# Editing a nanobody against the sigma factor SigS

The target is RNA polymerase sigma factor SigS from Cytophagales, or possibly one domain of it: MSFEKDFIKTIQEKSGIINSICSAYFPKLDDFKDARQDVILQLWRSFPTFRSESKISTWIYKVALNTIIAKSKKVQKHKLNEPISQAHIDQISSSTDLLADGTQEFTWLVSKLDDCDKGIFMLLVEGYTNKEIALILNLTATNVSTRLNRLKNKLKDRYLNEYK

The starting binder is a 123-residue nanobody: QVQLQESGGGLVQAGGSLRLSCAASERTNSINVWGWFRQAPGREREFLAQIARIFGVTYYAESVKDRTTISRDNAKNTVYLEMNNLNADDTGIYFCAAGSRIILRPNSPEDYWGQGTQVTVSS

Predicted complex (target, then binder):
């Protein structure tokens, strides 16, 4: 089974995660498509070195969020085999699975957050602990806890508005 | 597919207290809010309380907030409603609901609903 075929199958099964992250940061369609393409390319580049010690979903969250948030520079030490084709990127992107669980309903809150808080909140919604979030995003647990406390207050304010 | 089952209904004396439970058939991160509604005969379903999965934020209907508590036991996958100082106007069928949105609405077909449990308040 080809390496490209394994990658495409793996990412197609989890395309909802990619779509959820990209839509949270880039609501305009053209920007969303560009961000999704960048994420898929970074997942491809890291796929040969991906270790199976973590869940595939955690690896995808880590790569996607760090690609979008940090505007990461190209990592040259990991020259990959063949570049993944635009047709394969399009095949993955045409997977029409719905957005990942939980994050779509919080679009109103996410739109008001800075890039770091967006990442923290999306991981929280998916069930990651404060320590896991800190590791994924290279933050301290204290920083994560402080930011989450502020997010809790914003959510409370939203509930009050929805019921008035 | 989530199924909800209410328990704890029945006859309650006026001035007494009510404790309802709602057990869910499975745990899922796609559920973002749990809540309770009630319906008296001939009336529309009335919102009582909800609790969010994220941060456990609660919200109560103004008419009952001073005597009502919603809580959730994540380990048991169960949501509770406690209501004190009951009166005859509290008689009705009490429904548990769960949804993927952050706000529950009456009669939403997208949400999961229990079958309901009858609560009758006697003098």

The site is largely helical. Its hydrophobic residues include target Phe106, Leu124, Val125 and Tyr159, with charged Glu105, Lys152 and Lys156 nearby. The starting nanobody meets it mainly through the CDR2 and CDR3 loops.

Numbering is sequential along each chain rather than following an antibody scheme, and residues belong to the binder unless marked as the target's. Each variant is compared with the incumbent, the best design so far. All structures and binding outcomes here come from computation, not measurement.

## Tyrosine at 57

Q: Would tyrosine in place of Val57 strengthen the binder's predicted grip on the target?

A: Yes, it strengthens predicted binding, and this variant becomes the incumbent. In CDR2, valine rests against target Leu155, Lys156 and Tyr159. Tyrosine keeps the last two, trades the first for target Lys152, and hydrogen-bonds to the backbone of both lysines. Its longer reach and hydroxyl group probably account for the gain.

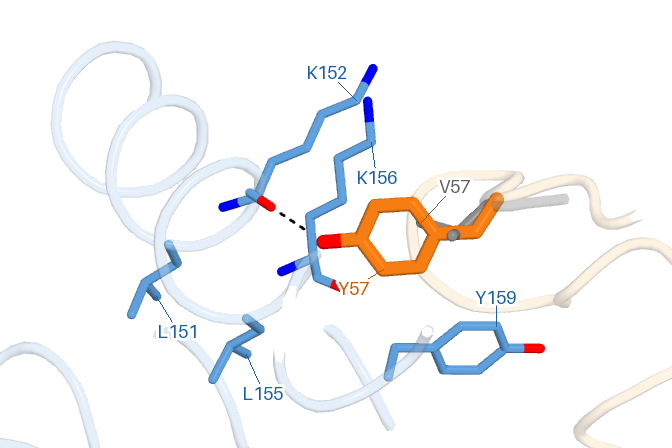
Tyrosine (new, orange) in place of Val57 (old, gray), with target Lys152, Lys156 and Tyr159 in blue. Throughout, dashed lines are the polar contacts of just the one model drawn; the text goes by what most predictions agree on, which may be fewer bonds.

## Phenylalanine at 59

Q: Is the variant with phenylalanine in place of Tyr59 predicted to bind more strongly?

A: No, it appears comparable, so the incumbent stays. Either ring at this CDR2 position lies against target Tyr163, which suggests that the hydroxyl adds little.

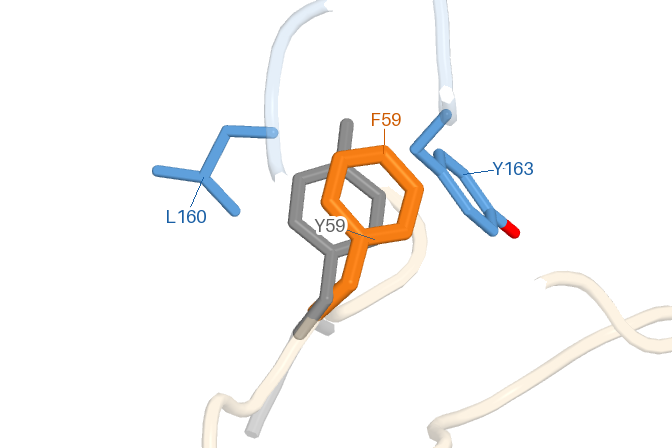
Phenylalanine in place of Tyr59, with target Leu160 and Tyr163.

## Phenylalanine at 54, methionine at 57, asparagine at 59

Q: How would phenylalanine in place of Ile54, methionine in place of Tyr57 and asparagine in place of Tyr59 change the interaction?

A: They are predicted to weaken it greatly, leaving no reliable binding pose. In the incumbent, Ile54 fits among target Phe106, Phe121, Leu124 and Val125. A ring may crowd that patch, and methionine lacks the hydroxyl of Tyr57, but the effects of these three CDR2 edits cannot be separated.

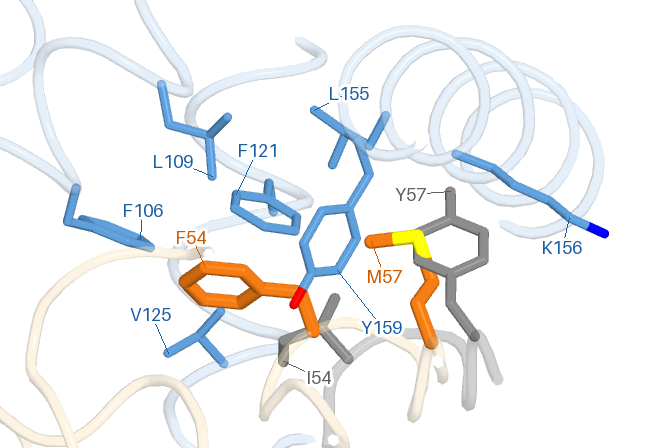
The Phe54 and Met57 edits, with target Phe106, Phe121, Val125 and Tyr159.

## Lysine at 54

Q: Would lysine in place of Ile54 strengthen the modelled grip?

A: No, the modelled grip is far weaker, and the binder cannot be placed with confidence. Isoleucine's four partners are all hydrophobic, so the likely problem is the cost of burying a charge among them.

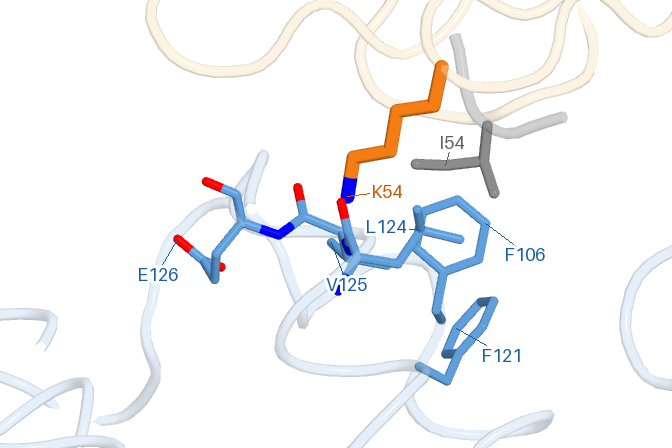
Lysine in place of Ile54, laid onto the incumbent's pose, with target Phe106, Phe121, Leu124 and Val125.

## Leucine at 32, threonine at 33, phenylalanine at 105

Q: Is a variant with leucine in place of Asn32, threonine in place of Val33 and phenylalanine in place of Arg105 predicted to bind more strongly?

A: No, it is predicted to bind far more weakly, with no dependable pose. In the incumbent, Asn32 of CDR1 touches target Phe106, while Val33 and CDR3's Arg105 have no steady partner. These sparse contacts do not explain so large a loss.

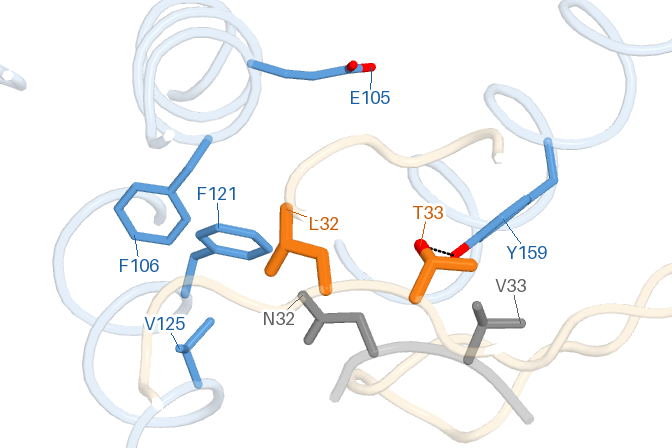
The Leu32 and Thr33 edits, with target Glu105, Phe106 and Val125.

## Arginine at 57

Q: How would arginine in place of Tyr57 change the interaction with the target?

A: It is expected to weaken it sharply, and the pose becomes uncertain. Tyrosine lies against target Lys152, Lys156 and Tyr159. Arginine removes the aromatic ring and would bring positive charge near the lysines, and either change could hurt.

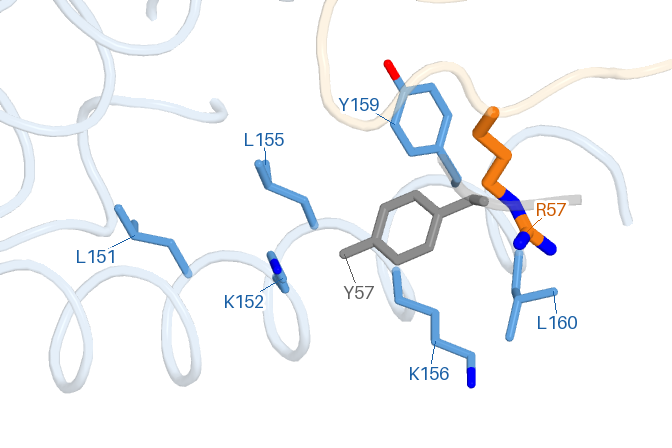
Arginine in place of Tyr57, with target Lys152, Lys156 and Tyr159.

## Serine at 99, phenylalanine at 102, arginine at 104

Q: Would serine in place of Gly99, phenylalanine in place of Ile102 and arginine in place of Leu104 strengthen the predicted grip?

A: Yes, they strengthen predicted binding, and all three CDR3 edits join Tyr57 in the incumbent. Phe102 keeps isoleucine's backbone hydrogen bond to target Glu105 and its contact with target Phe106 and Tyr159, but trades target Trp108 and Glu162 for the hydrophobic Leu109 and Val125. Where Leu104 only grazes target Tyr163, Arg104 pairs backbone to backbone with target Tyr159 and leans on target Leu160, hydrogen-bonding to its backbone too. Position 99 has no steady contact before or after.

The pose also shifts: Ile103 gains target Glu105 and Trp108, Asn32 and Ile54 leave target Phe106, and Tyr59 leaves target Tyr163. Better hydrophobic fit and new hydrogen bonds plausibly outweigh these losses, though no single edit can take the credit.

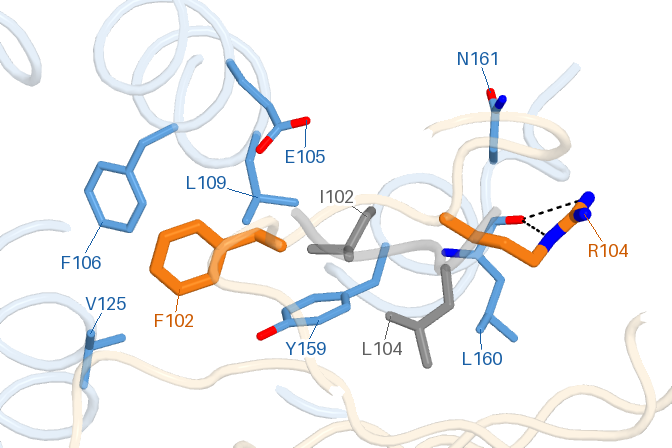
The Phe102 and Arg104 edits, with target Phe106, Leu109, Val125, Tyr159 and Leu160.

## Leucine at 54, tryptophan at 58, serine at 101

Q: Is a variant with leucine in place of Ile54, tryptophan in place of Thr58 and serine in place of Arg101 predicted to bind more strongly?

A: No, its computed binding is much weaker. Leu54 keeps isoleucine's partners, Trp58 loses only a faint contact with target Leu160, and Ser101 gains a hydrogen bond to target Glu105. Ile103 slips off that glutamate, but the contacts offer no clear reason for a drop this size.

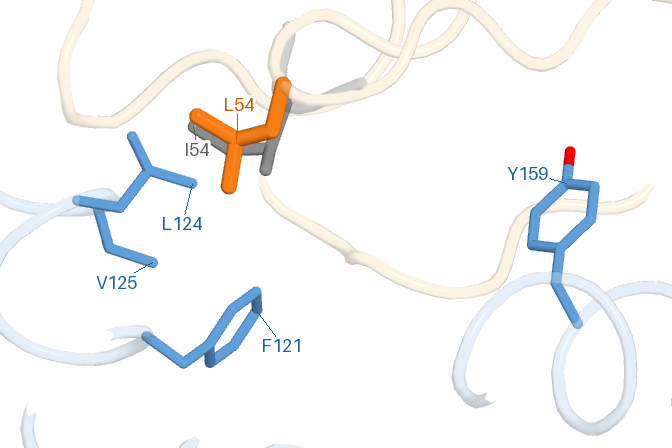
Leucine in place of Ile54, with target Phe121, Leu124 and Val125.

## Isoleucine at 55 and 59, leucine at 102

Q: How would isoleucine in place of both Phe55 and Tyr59, with leucine in place of Phe102, change the interaction?

A: They are predicted to weaken it. Phe55 in CDR2 reaches target Phe121, Leu124, Leu148 and Leu151, whereas Ile55 leaves that cluster for target Leu155, Lys156 and Tyr159. Tyr57 also loses its hold on target Lys152. Ile59 gains target Tyr163 and Leu102 keeps most of the ring's partners, so the vacated cluster is a plausible, though unproven, cause.

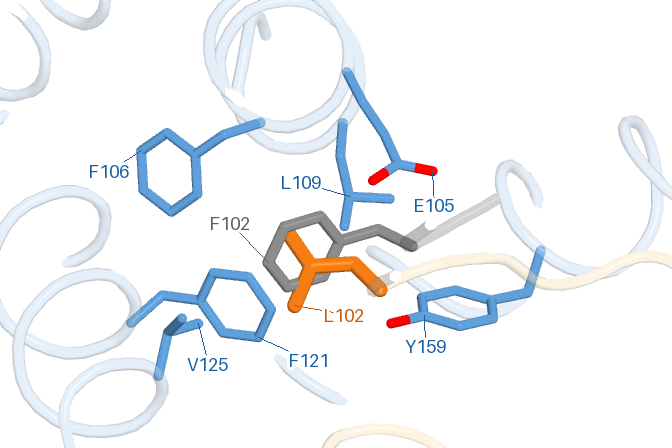
Leucine in place of Phe102, with target Glu105, Phe106, Leu109 and Val125.

## Methionine at 102

Q: Would methionine in place of Phe102 strengthen the modelled grip?

A: No, modelled binding stays roughly where it is, and the incumbent keeps Phe102. Methionine preserves the ring's contacts and adds target Phe121. A large, flexible hydrophobic side chain apparently serves as well as an aromatic one here.

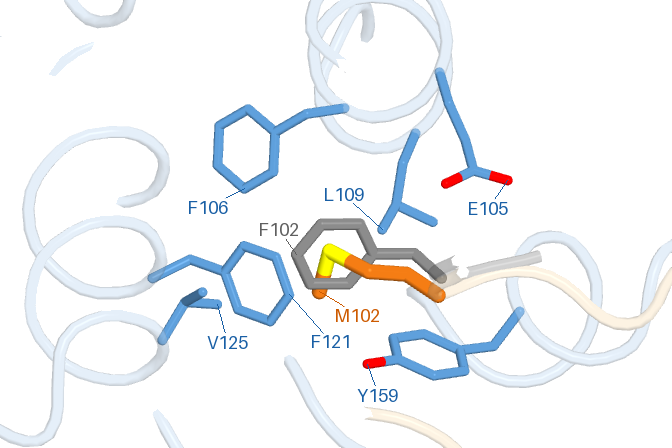
Methionine in place of Phe102, with target Phe106, Leu109, Phe121 and Val125.

## Glycine at 52, phenylalanine at 57, proline at 102

Q: Is a variant with glycine in place of Ala52, phenylalanine in place of Tyr57 and proline in place of Phe102 predicted to bind more strongly?

A: No, predicted binding falls steeply, and no trustworthy pose emerges. Glycine removes the methyl group that meets target Tyr159, and phenylalanine removes the hydroxyl of Tyr57. Proline has no backbone NH and may disrupt the hydrogen bond to target Glu105. Any of these could contribute.

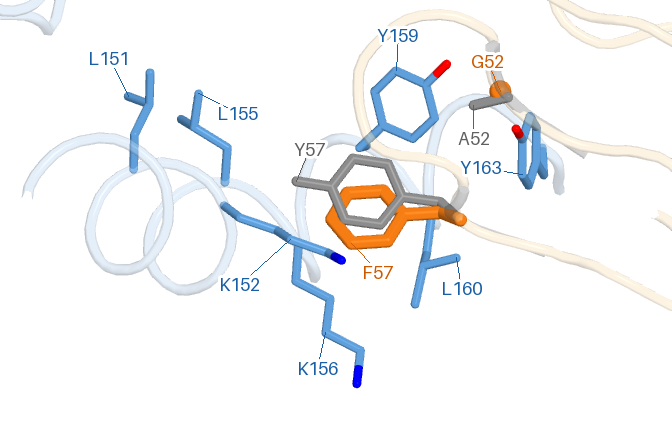
The Gly52 and Phe57 edits, with target Lys152, Lys156 and Tyr159.

## Threonine at 101, leucine at 103, tyrosine at 105

Q: How would threonine in place of Arg101, leucine in place of Ile103 and tyrosine in place of Arg105 change the interaction?

A: They are expected to weaken it severely, leaving the binder's placement unresolved. All three incumbent residues meet target Glu105: Arg101 brushes it, Ile103 presses against it and target Trp108, and Arg105 forms a salt bridge with it. Removing two positive charges beside this acid may be costly, though the reshaped side chain at 103 could matter too.

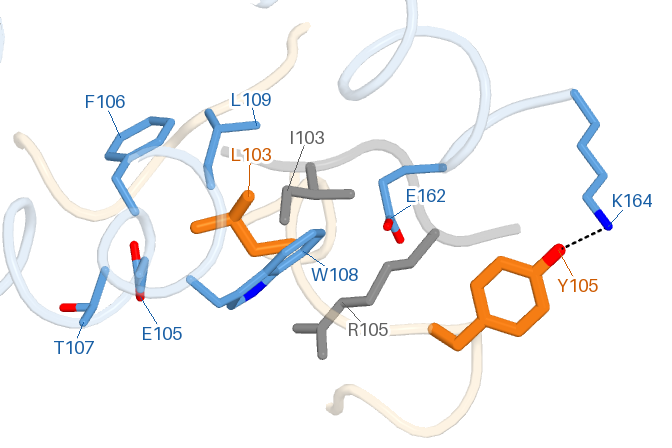
The Leu103 and Tyr105 edits, with target Glu105 and Trp108.

## Isoleucine at 102, leucine at 103 and 104

Q: Would isoleucine in place of Phe102, with leucine in place of both Ile103 and Arg104, strengthen the predicted grip?

A: No, they weaken the predicted grip. Positions 102 and 104 return to their starting residues, and the pose shifts, restoring several earlier contacts. Ile102 misses target Leu109 and Val125, Leu103 moves to target Tyr163, and Leu104 lacks the hydrogen bonds to target Tyr159 and Leu160. This suggests that the incumbent's CDR3 arrangement suits the site better.

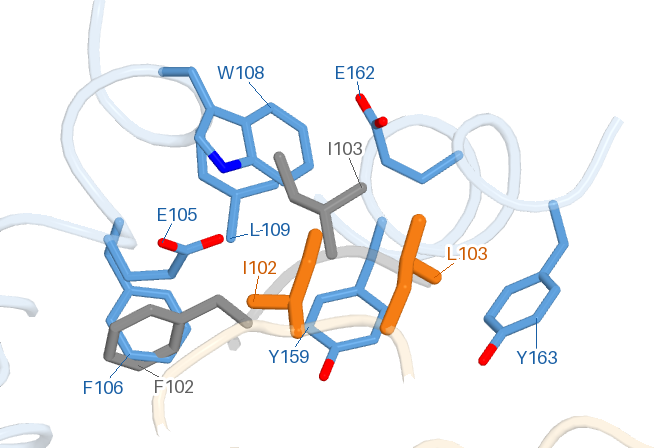
The Ile102 and Leu103 edits, with target Phe106, Trp108, Tyr159 and Tyr163.

## Threonine at 52, lysine at 53, valine at 101

Q: Is a variant with threonine in place of Ala52, lysine in place of Arg53 and valine in place of Arg101 predicted to bind more strongly?

A: No, it is predicted to bind much more weakly. Arg53 hydrogen-bonds to the backbone of target Val125, a residue that lysine only skims. Thr52 still meets target Tyr159, but Phe102 no longer does, and position 101 remains marginal. Both lost contacts may contribute.

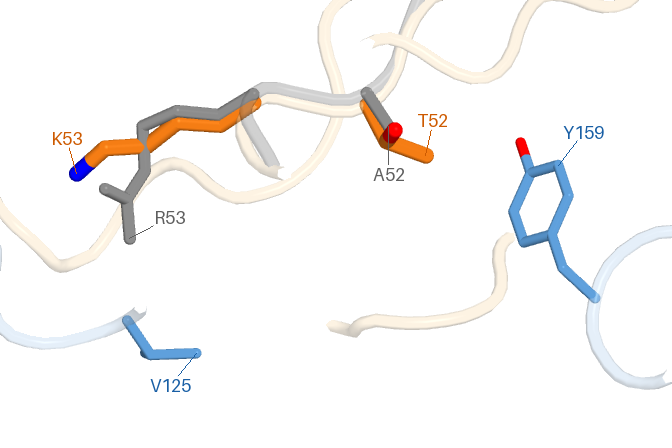
The Thr52 and Lys53 edits, with target Val125 and Tyr159.

## Asparagine at 57 and 104, leucine at 59

Q: How would asparagine in place of both Tyr57 and Arg104, with leucine in place of Tyr59, change the interaction?

A: They would greatly weaken the modelled interaction. Asn57 retains only target Leu160, Asn104 just reaches target Asn161, and position 59 stays peripheral. The hydrogen bonds from positions 57 and 104 to the target's backbone disappear, which probably explains much of the loss.

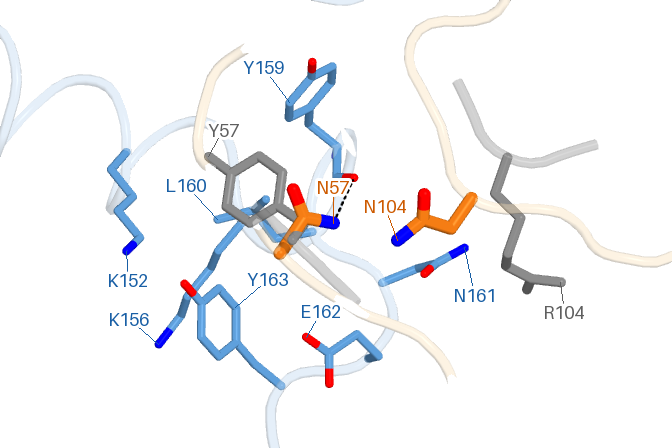
The Asn57 and Asn104 edits, with target Lys152, Lys156, Leu160 and Asn161.

## The final design and what the target wants

The best design overall carries Tyr57, Ser99, Phe102 and Arg104: QVQLQESGGGLVQAGGSLRLSCAASERTNSINVWGWFRQAPGREREFLAQIARIFGYTYYAESVKDRTTISRDNAKNTVYLEMNNLNADDTGIYFCAASSRFIRRPNSPEDYWGQGTQVTVSS

It is predicted to bind far better than the starting nanobody, with moderate confidence in the modelled interface.

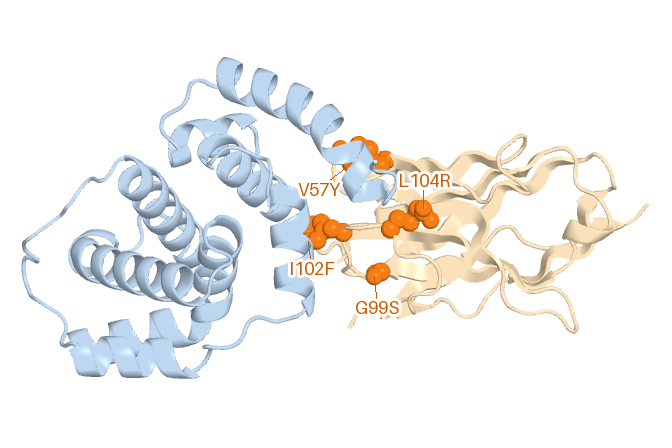
The final complex, with the target pale blue, the binder pale orange and side chains that differ from the start as orange spheres.

The predictions favor hydrophobic packing supported by hydrogen bonds to the target's backbone. In CDR2, that means Ile54 and Phe55 against the patch around target Phe121 and Leu124, small Ala52 beside target Tyr159, and Arg53 bonding to target Val125. At 57, tyrosine is preferred to valine or arginine and bonds to target Lys152 and Lys156.

In CDR3, they favor a large hydrophobic residue at 102, either phenylalanine or methionine, along with Ile103 against target Trp108, Arg104 at target Tyr159 and Leu160, and Arg105 paired with target Glu105. Among these preferences, only those at 54, 57 and 102 have support from single edits, and the others are inferred from contacts and grouped edits.

The predictions argue most clearly against lysine at 54 and arginine at 57. They also disfavor combinations that vacate the Phe55 cluster, strip positive charge from around target Glu105, or give up hydrogen bonds to the target's backbone.